# Side-chain swaps in a minibinder against a Burkholderiaceae tetratricopeptide repeat protein

The target is a tetratricopeptide repeat protein from Burkholderiaceae.

Target sequence: MQDDTLELLISIGHYARVHRRFDEAHYLFDRLALLYPQRAFPYLGQGLVELDRANYRGASLLFGRALDVAPDSALARAWLGVCQIFEGHYALGARTLMAVTDGDEPGAISMAAAFLNLPECAPYTRAARAVPAAASISTIERLTNLGGH

Starting binder: MTKEERQAKMRKIRAQLAELQEQIAEAKGDDELRERLPKEQREKIIEGINLLIDDINEFMAEIRAAGLTEESIATLLTLEGIILFLKVIREALQ

All structures and outcomes described here are computed predictions, unverified by experiment.

## A74→Q

Binder A74, in helix 4, only grazes target M1. With glutamine here, the variant is predicted to outperform the starting design, and it becomes the current lead. Q74 rests against M1 and hydrogen-bonds to its backbone, suggesting that the longer polar side chain bridges a gap that alanine cannot.

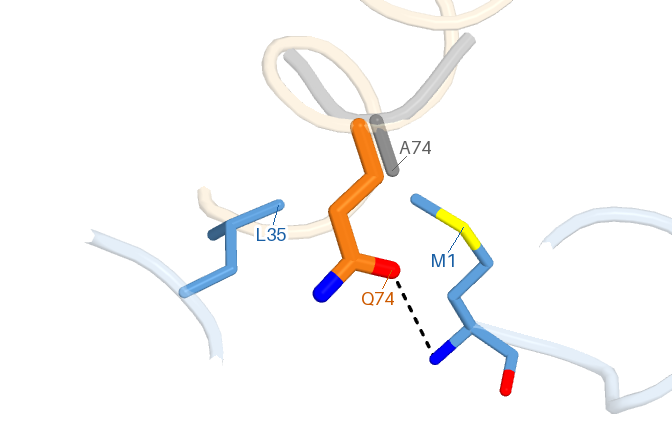
A74→Q near target M1 and L35, with the old side chain gray, the new one orange and target residues blue. Only one of the repeated predictions is pictured each time, with dashes for its possible hydrogen bonds; some don't hold up in repeat predictions, and the text doesn't count them.

## R14→Q

Binder R14, in helix 1, hydrogen-bonds to target T5. Glutamine makes this a poorer predicted binder than the current lead, so arginine stays. Q14 has no lasting target contact, probably because it lacks arginine's reach.

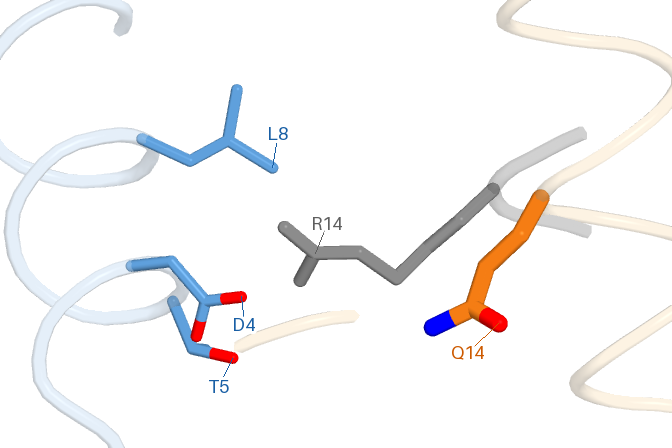
R14→Q beside target D4, T5 and L8.

## I89→L

Binder I89, in helix 4, lies against target Y15. The leucine variant is expected to bind better and becomes the current lead. L89 only brushes Y15, so the contacts do not explain the gain.

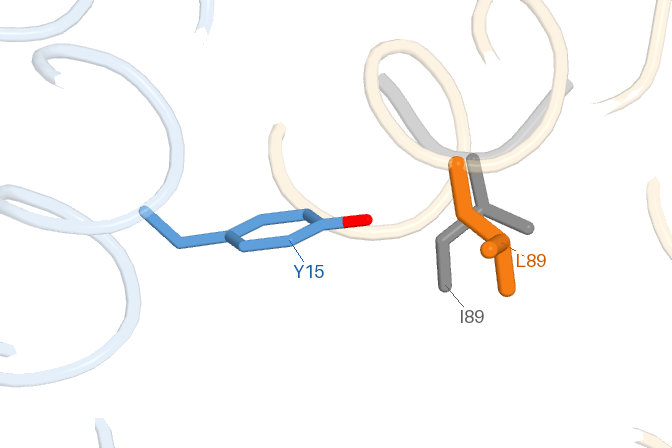
I89→L beside target Y15.

## L77→W + L84→K + F85→R

In binder helix 4, L77 touches target L9 and R31, L84 meets target I12, A16 and E24, and F85 covers target I12 and Y15. Modelled with the target, this variant appears a far weaker binder and is dropped. It cannot be placed reliably. Charges introduced against a largely nonpolar surface are a plausible cause, although no swap is isolated.

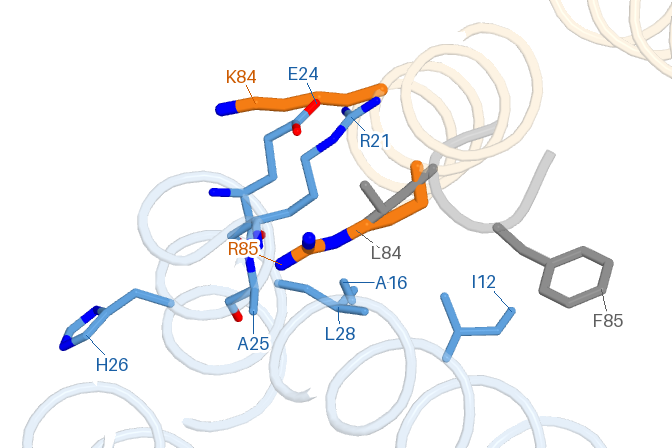
F85→R + L84→K, overlaid on the earlier design's pose, near target I12, A16, E24 and L28.

## A92→I

Binder A92, near the end of helix 4, makes glancing contact with target H19. Following the swap, predicted binding is weaker, and alanine is retained. I92 packs against H19 and binder L77 gains target L28, but these added contacts leave the decline unexplained.

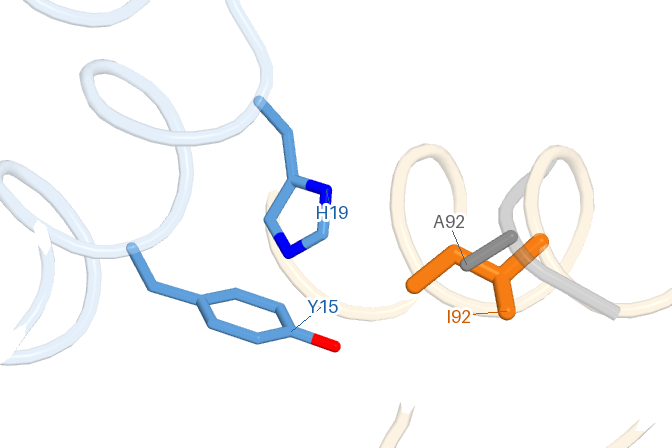
A92→I beside target Y15 and H19.

## K28→A

Binder K28 sits in a loop without persistent target contact. If it becomes alanine, the current lead is predicted to remain the better binder, so the swap is discarded. The alanine does not engage the target either, implying an indirect effect.

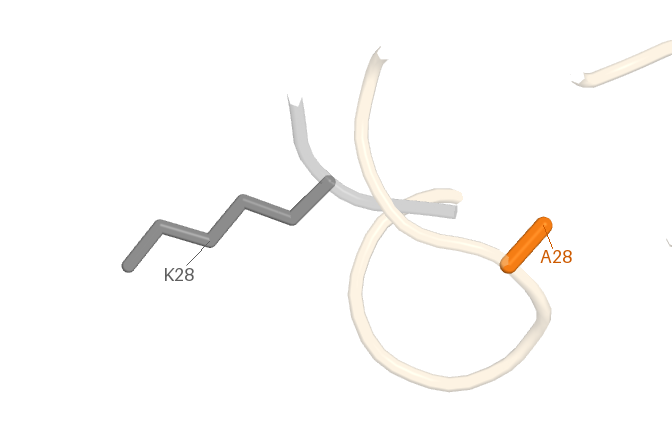
K28→A, with the old binder overlaid on the new pose and no target residue close enough to draw.

## L84→V

Binder L84 nestles against target I12, A16 and E24. Valine makes the design a far poorer predicted binder and is not kept. V84 touches target E24 and L28 but leaves I12 and A16, while binder E80 gains a hydrogen bond to target Y27. Reduced coverage of the nonpolar surface may outweigh that bond.

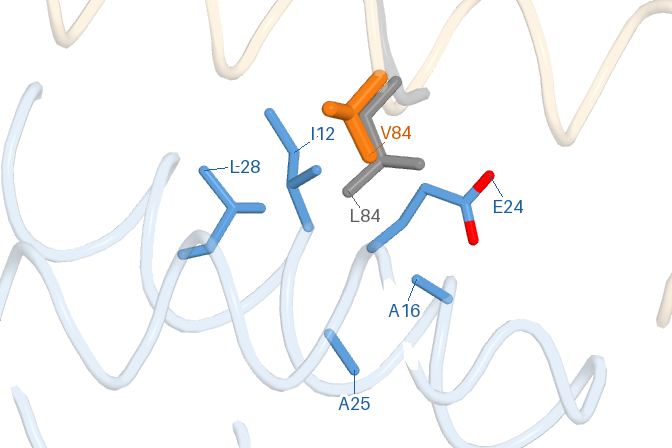
L84→V among target I12, A16, E24 and L28.

## G81→A + L84→I + V88→I

In binder helix 4, G81 skims target L9 and I12, L84 contacts target I12, A16 and E24, and V88 meets target Y15, A16, H19 and R21. The combined variant is predicted to bind better and becomes the current lead.

A81 now packs against target I12 and L28, I84 touches target E24 and L28, and I88 keeps valine's partners. Binder E80 also gains a hydrogen bond to target Y27, and binder I82 reaches target L8. I84 gives up the same partners as V84 did, so its extra bulk or A81's coverage of I12 may compensate. Alanine also favors helices more than glycine does, but no single swap can be credited.

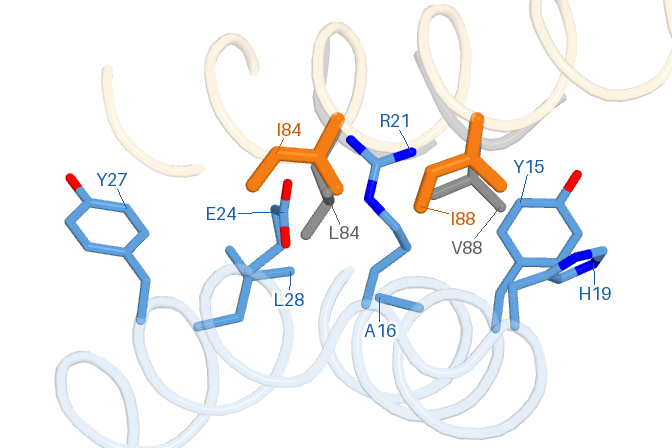
V88→I + L84→I near target Y15, A16, H19, R21, E24 and L28.

## R34→L + R36→S + K87→E

Binder R34 and R36, in helix 2, and K87, in helix 4, have no stable target contacts. In the modelled complex, the variant seems about equal as a binder, and the current lead stands. The replacements also stay clear of the target. Binder D30 loses its hydrogen bonds to target Y15 and H19 and its packing against Y15, suggesting that these are dispensable here.

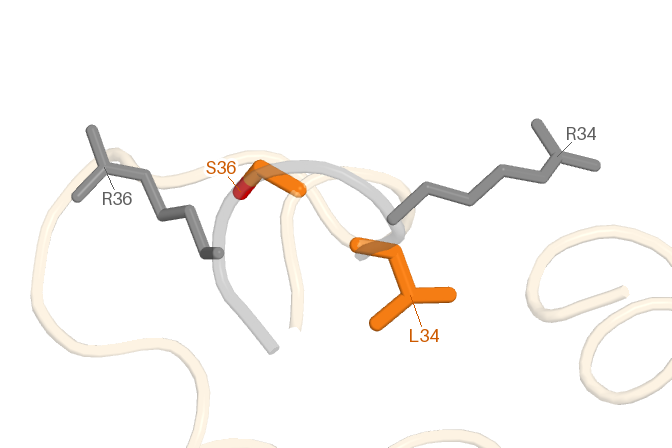
R34→L + R36→S, with the old binder overlaid on the new pose and no target residue within drawing range.

## T78→V + A81→S + I84→Y

Along binder helix 4, T78 touches target T5, A81 meets target I12 and L28, and I84 meets target E24 and L28. After these swaps, computed binding is much weaker, and none is kept. No dependable pose emerges. Tyrosine may crowd the interface, or serine may bury an unpaired hydroxyl, but the effects cannot be separated.

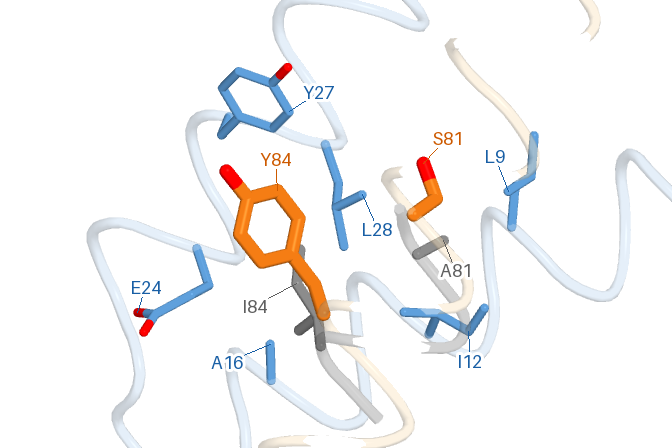
I84→Y + A81→S near target L9, I12, E24, Y27 and L28.

## A81→R

The methyl group of binder A81 sits against target I12 and L28. If arginine replaces it, the current lead is expected to be by far the better binder, so alanine stays. The variant's placement is uncertain; a long, charged side chain probably cannot fit this close nonpolar contact.

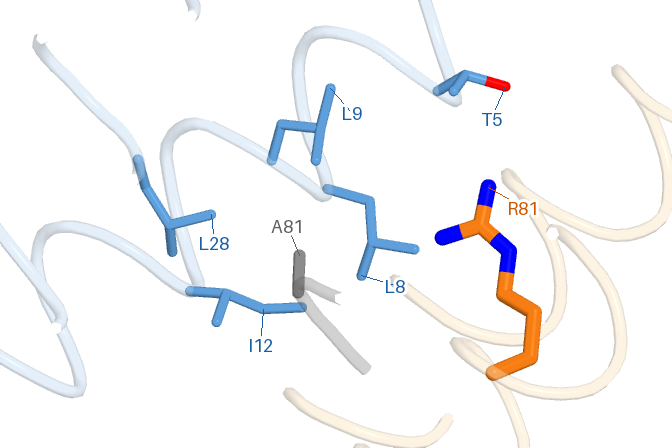
A81→R, overlaid on the earlier design's pose, near target L8, L9, I12 and L28.

## A81→E

Glutamate next replaces the same binder alanine, which faces target I12 and L28. This yields a much poorer predicted binder and is rejected. Again the model finds no reliable arrangement. Since either charge fares badly, the likely problem is bulk or charge burial, whatever the sign.

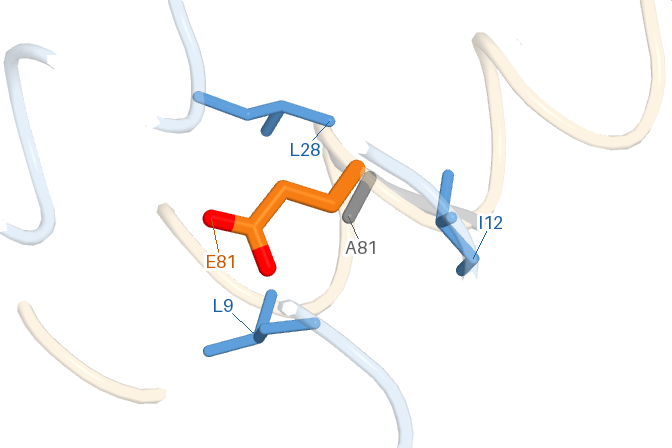
A81→E, overlaid on the earlier design's pose, near target L9, I12 and L28.

## I88→E

Binder I88 lies among target Y15, A16, H19 and R21. The glutamate variant is predicted to bind far worse and is set aside. Its bound geometry is unresolved. Although target R21 offers an opposite charge, the site apparently depends more on nonpolar packing.

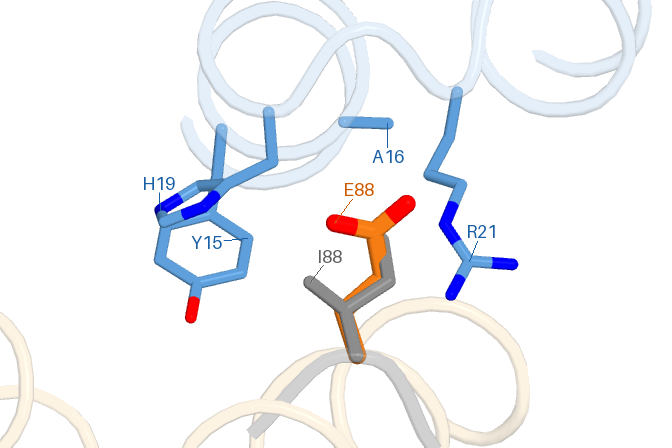
I88→E among target Y15, A16, H19 and R21.

## F85→Y

Binder F85 rests its ring on target I12 and Y15. Modelled in complex, the tyrosine variant seems to bind about as well, and the current lead is unchanged. Y85 keeps the same partners, and binder R14 gains a salt bridge to target D4. The shared ring probably does the work, with little help from the hydroxyl.

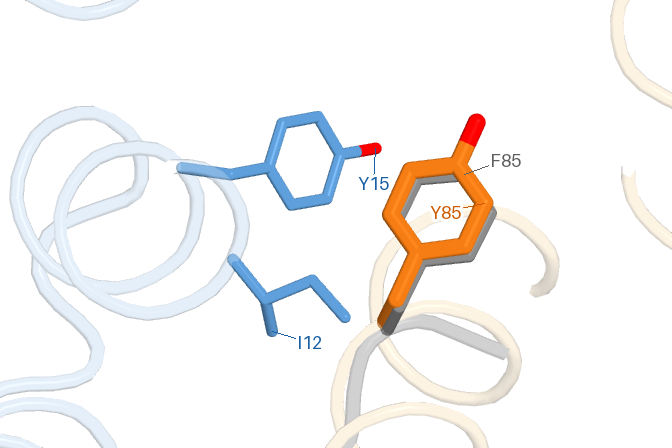
F85→Y beside target I12 and Y15.

## D30→T + Q74→F + F85→L

Binder D30, in helix 2, packs against and hydrogen-bonds to target Y15 and H19. Binder Q74 touches target M1, and F85 covers target I12 and Y15. Following these swaps, the design is expected to bind more weakly and is not carried forward. T30 disengages, F74 spreads across target Q2, T5, L6 and L9, and L85 retains phenylalanine's partners. Losses at position 30 or the missing ring at 85 may outweigh the broader contact, though the cause is not isolated.

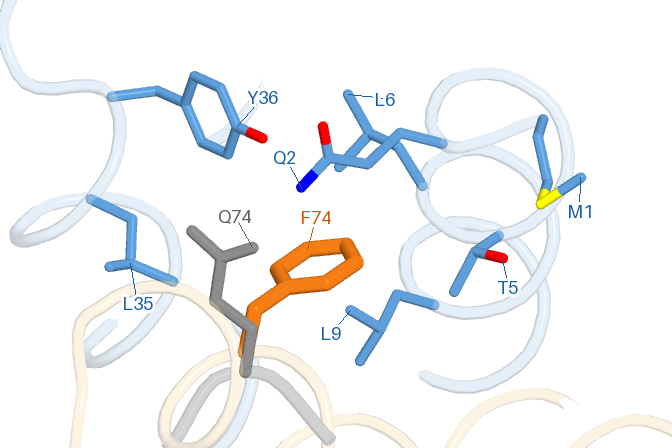
Q74→F near target M1, Q2, T5, L6 and L9.

## R14→H + Q74→Y + L77→Q

Binder R14 hydrogen-bonds to target T5 and touches target L8, Q74 meets target M1, and L77 lies against target L9 and R31. Together, the swaps give a far poorer predicted binder, leaving the current lead in place. H14 merely grazes target L8, Y74 contacts target T5, and Q77 scarcely reaches target R31 and L35. Binder I84 gains target Y27, while binder A81 loses target L28. The lost hydrogen bond and looser nonpolar packing may both contribute.

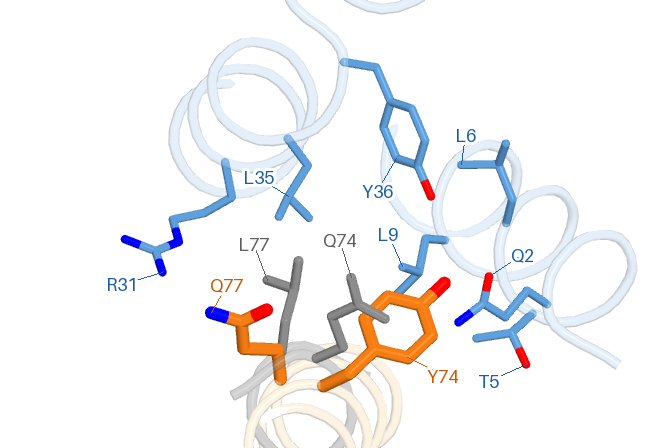
L77→Q + Q74→Y near target T5, L9, R31 and L35.

## A74→Q + G81→A + L84→I + V88→I + I89→L

The best design overall carries these swaps. It is predicted to bind far better than the starting design, with a confidently modelled interface.

Final binder: MTKEERQAKMRKIRAQLAELQEQIAEAKGDDELRERLPKEQREKIIEGINLLIDDINEFMAEIRAAGLTEESIQTLLTLEAIIIFLKILREALQ

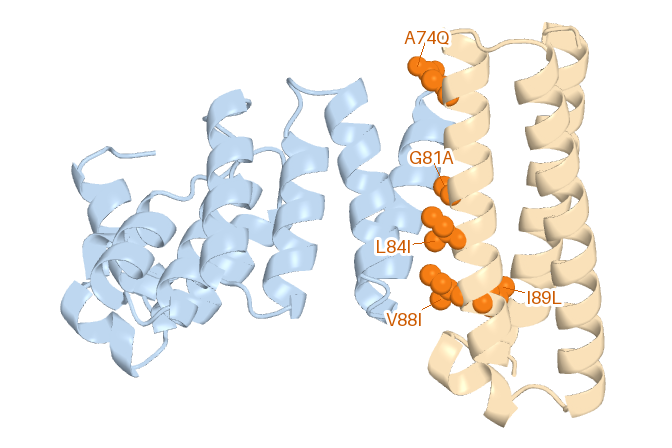
The whole final complex, with the target pale blue, the binder pale orange and side chains that differ from the start as orange spheres.

The predictions favor a binder whose helix 4 presents a closely fitted, largely nonpolar face. At its center, they favor a small alanine at binder position 81, against target I12 and L28, together with isoleucines at 84, against target E24 and L28, and at 88, against target Y15, A16, H19 and R21. Phenylalanine and tyrosine serve about equally at 85. Leucine at 77 covers target L9 and R31, although it is never varied alone.

Around this face, the predictions prefer binder R14 reaching target T5, Q74 beside target M1, and, for unclear reasons, binder K28, L89 and A92. They disfavor charged side chains at 81, glutamate at 88, and valine at 84 while 81 is glycine. Combinations placing charge at 84 and 85, or tyrosine at 84 with serine at 81, also fare poorly. Additional contacts alone do not ensure stronger predicted binding.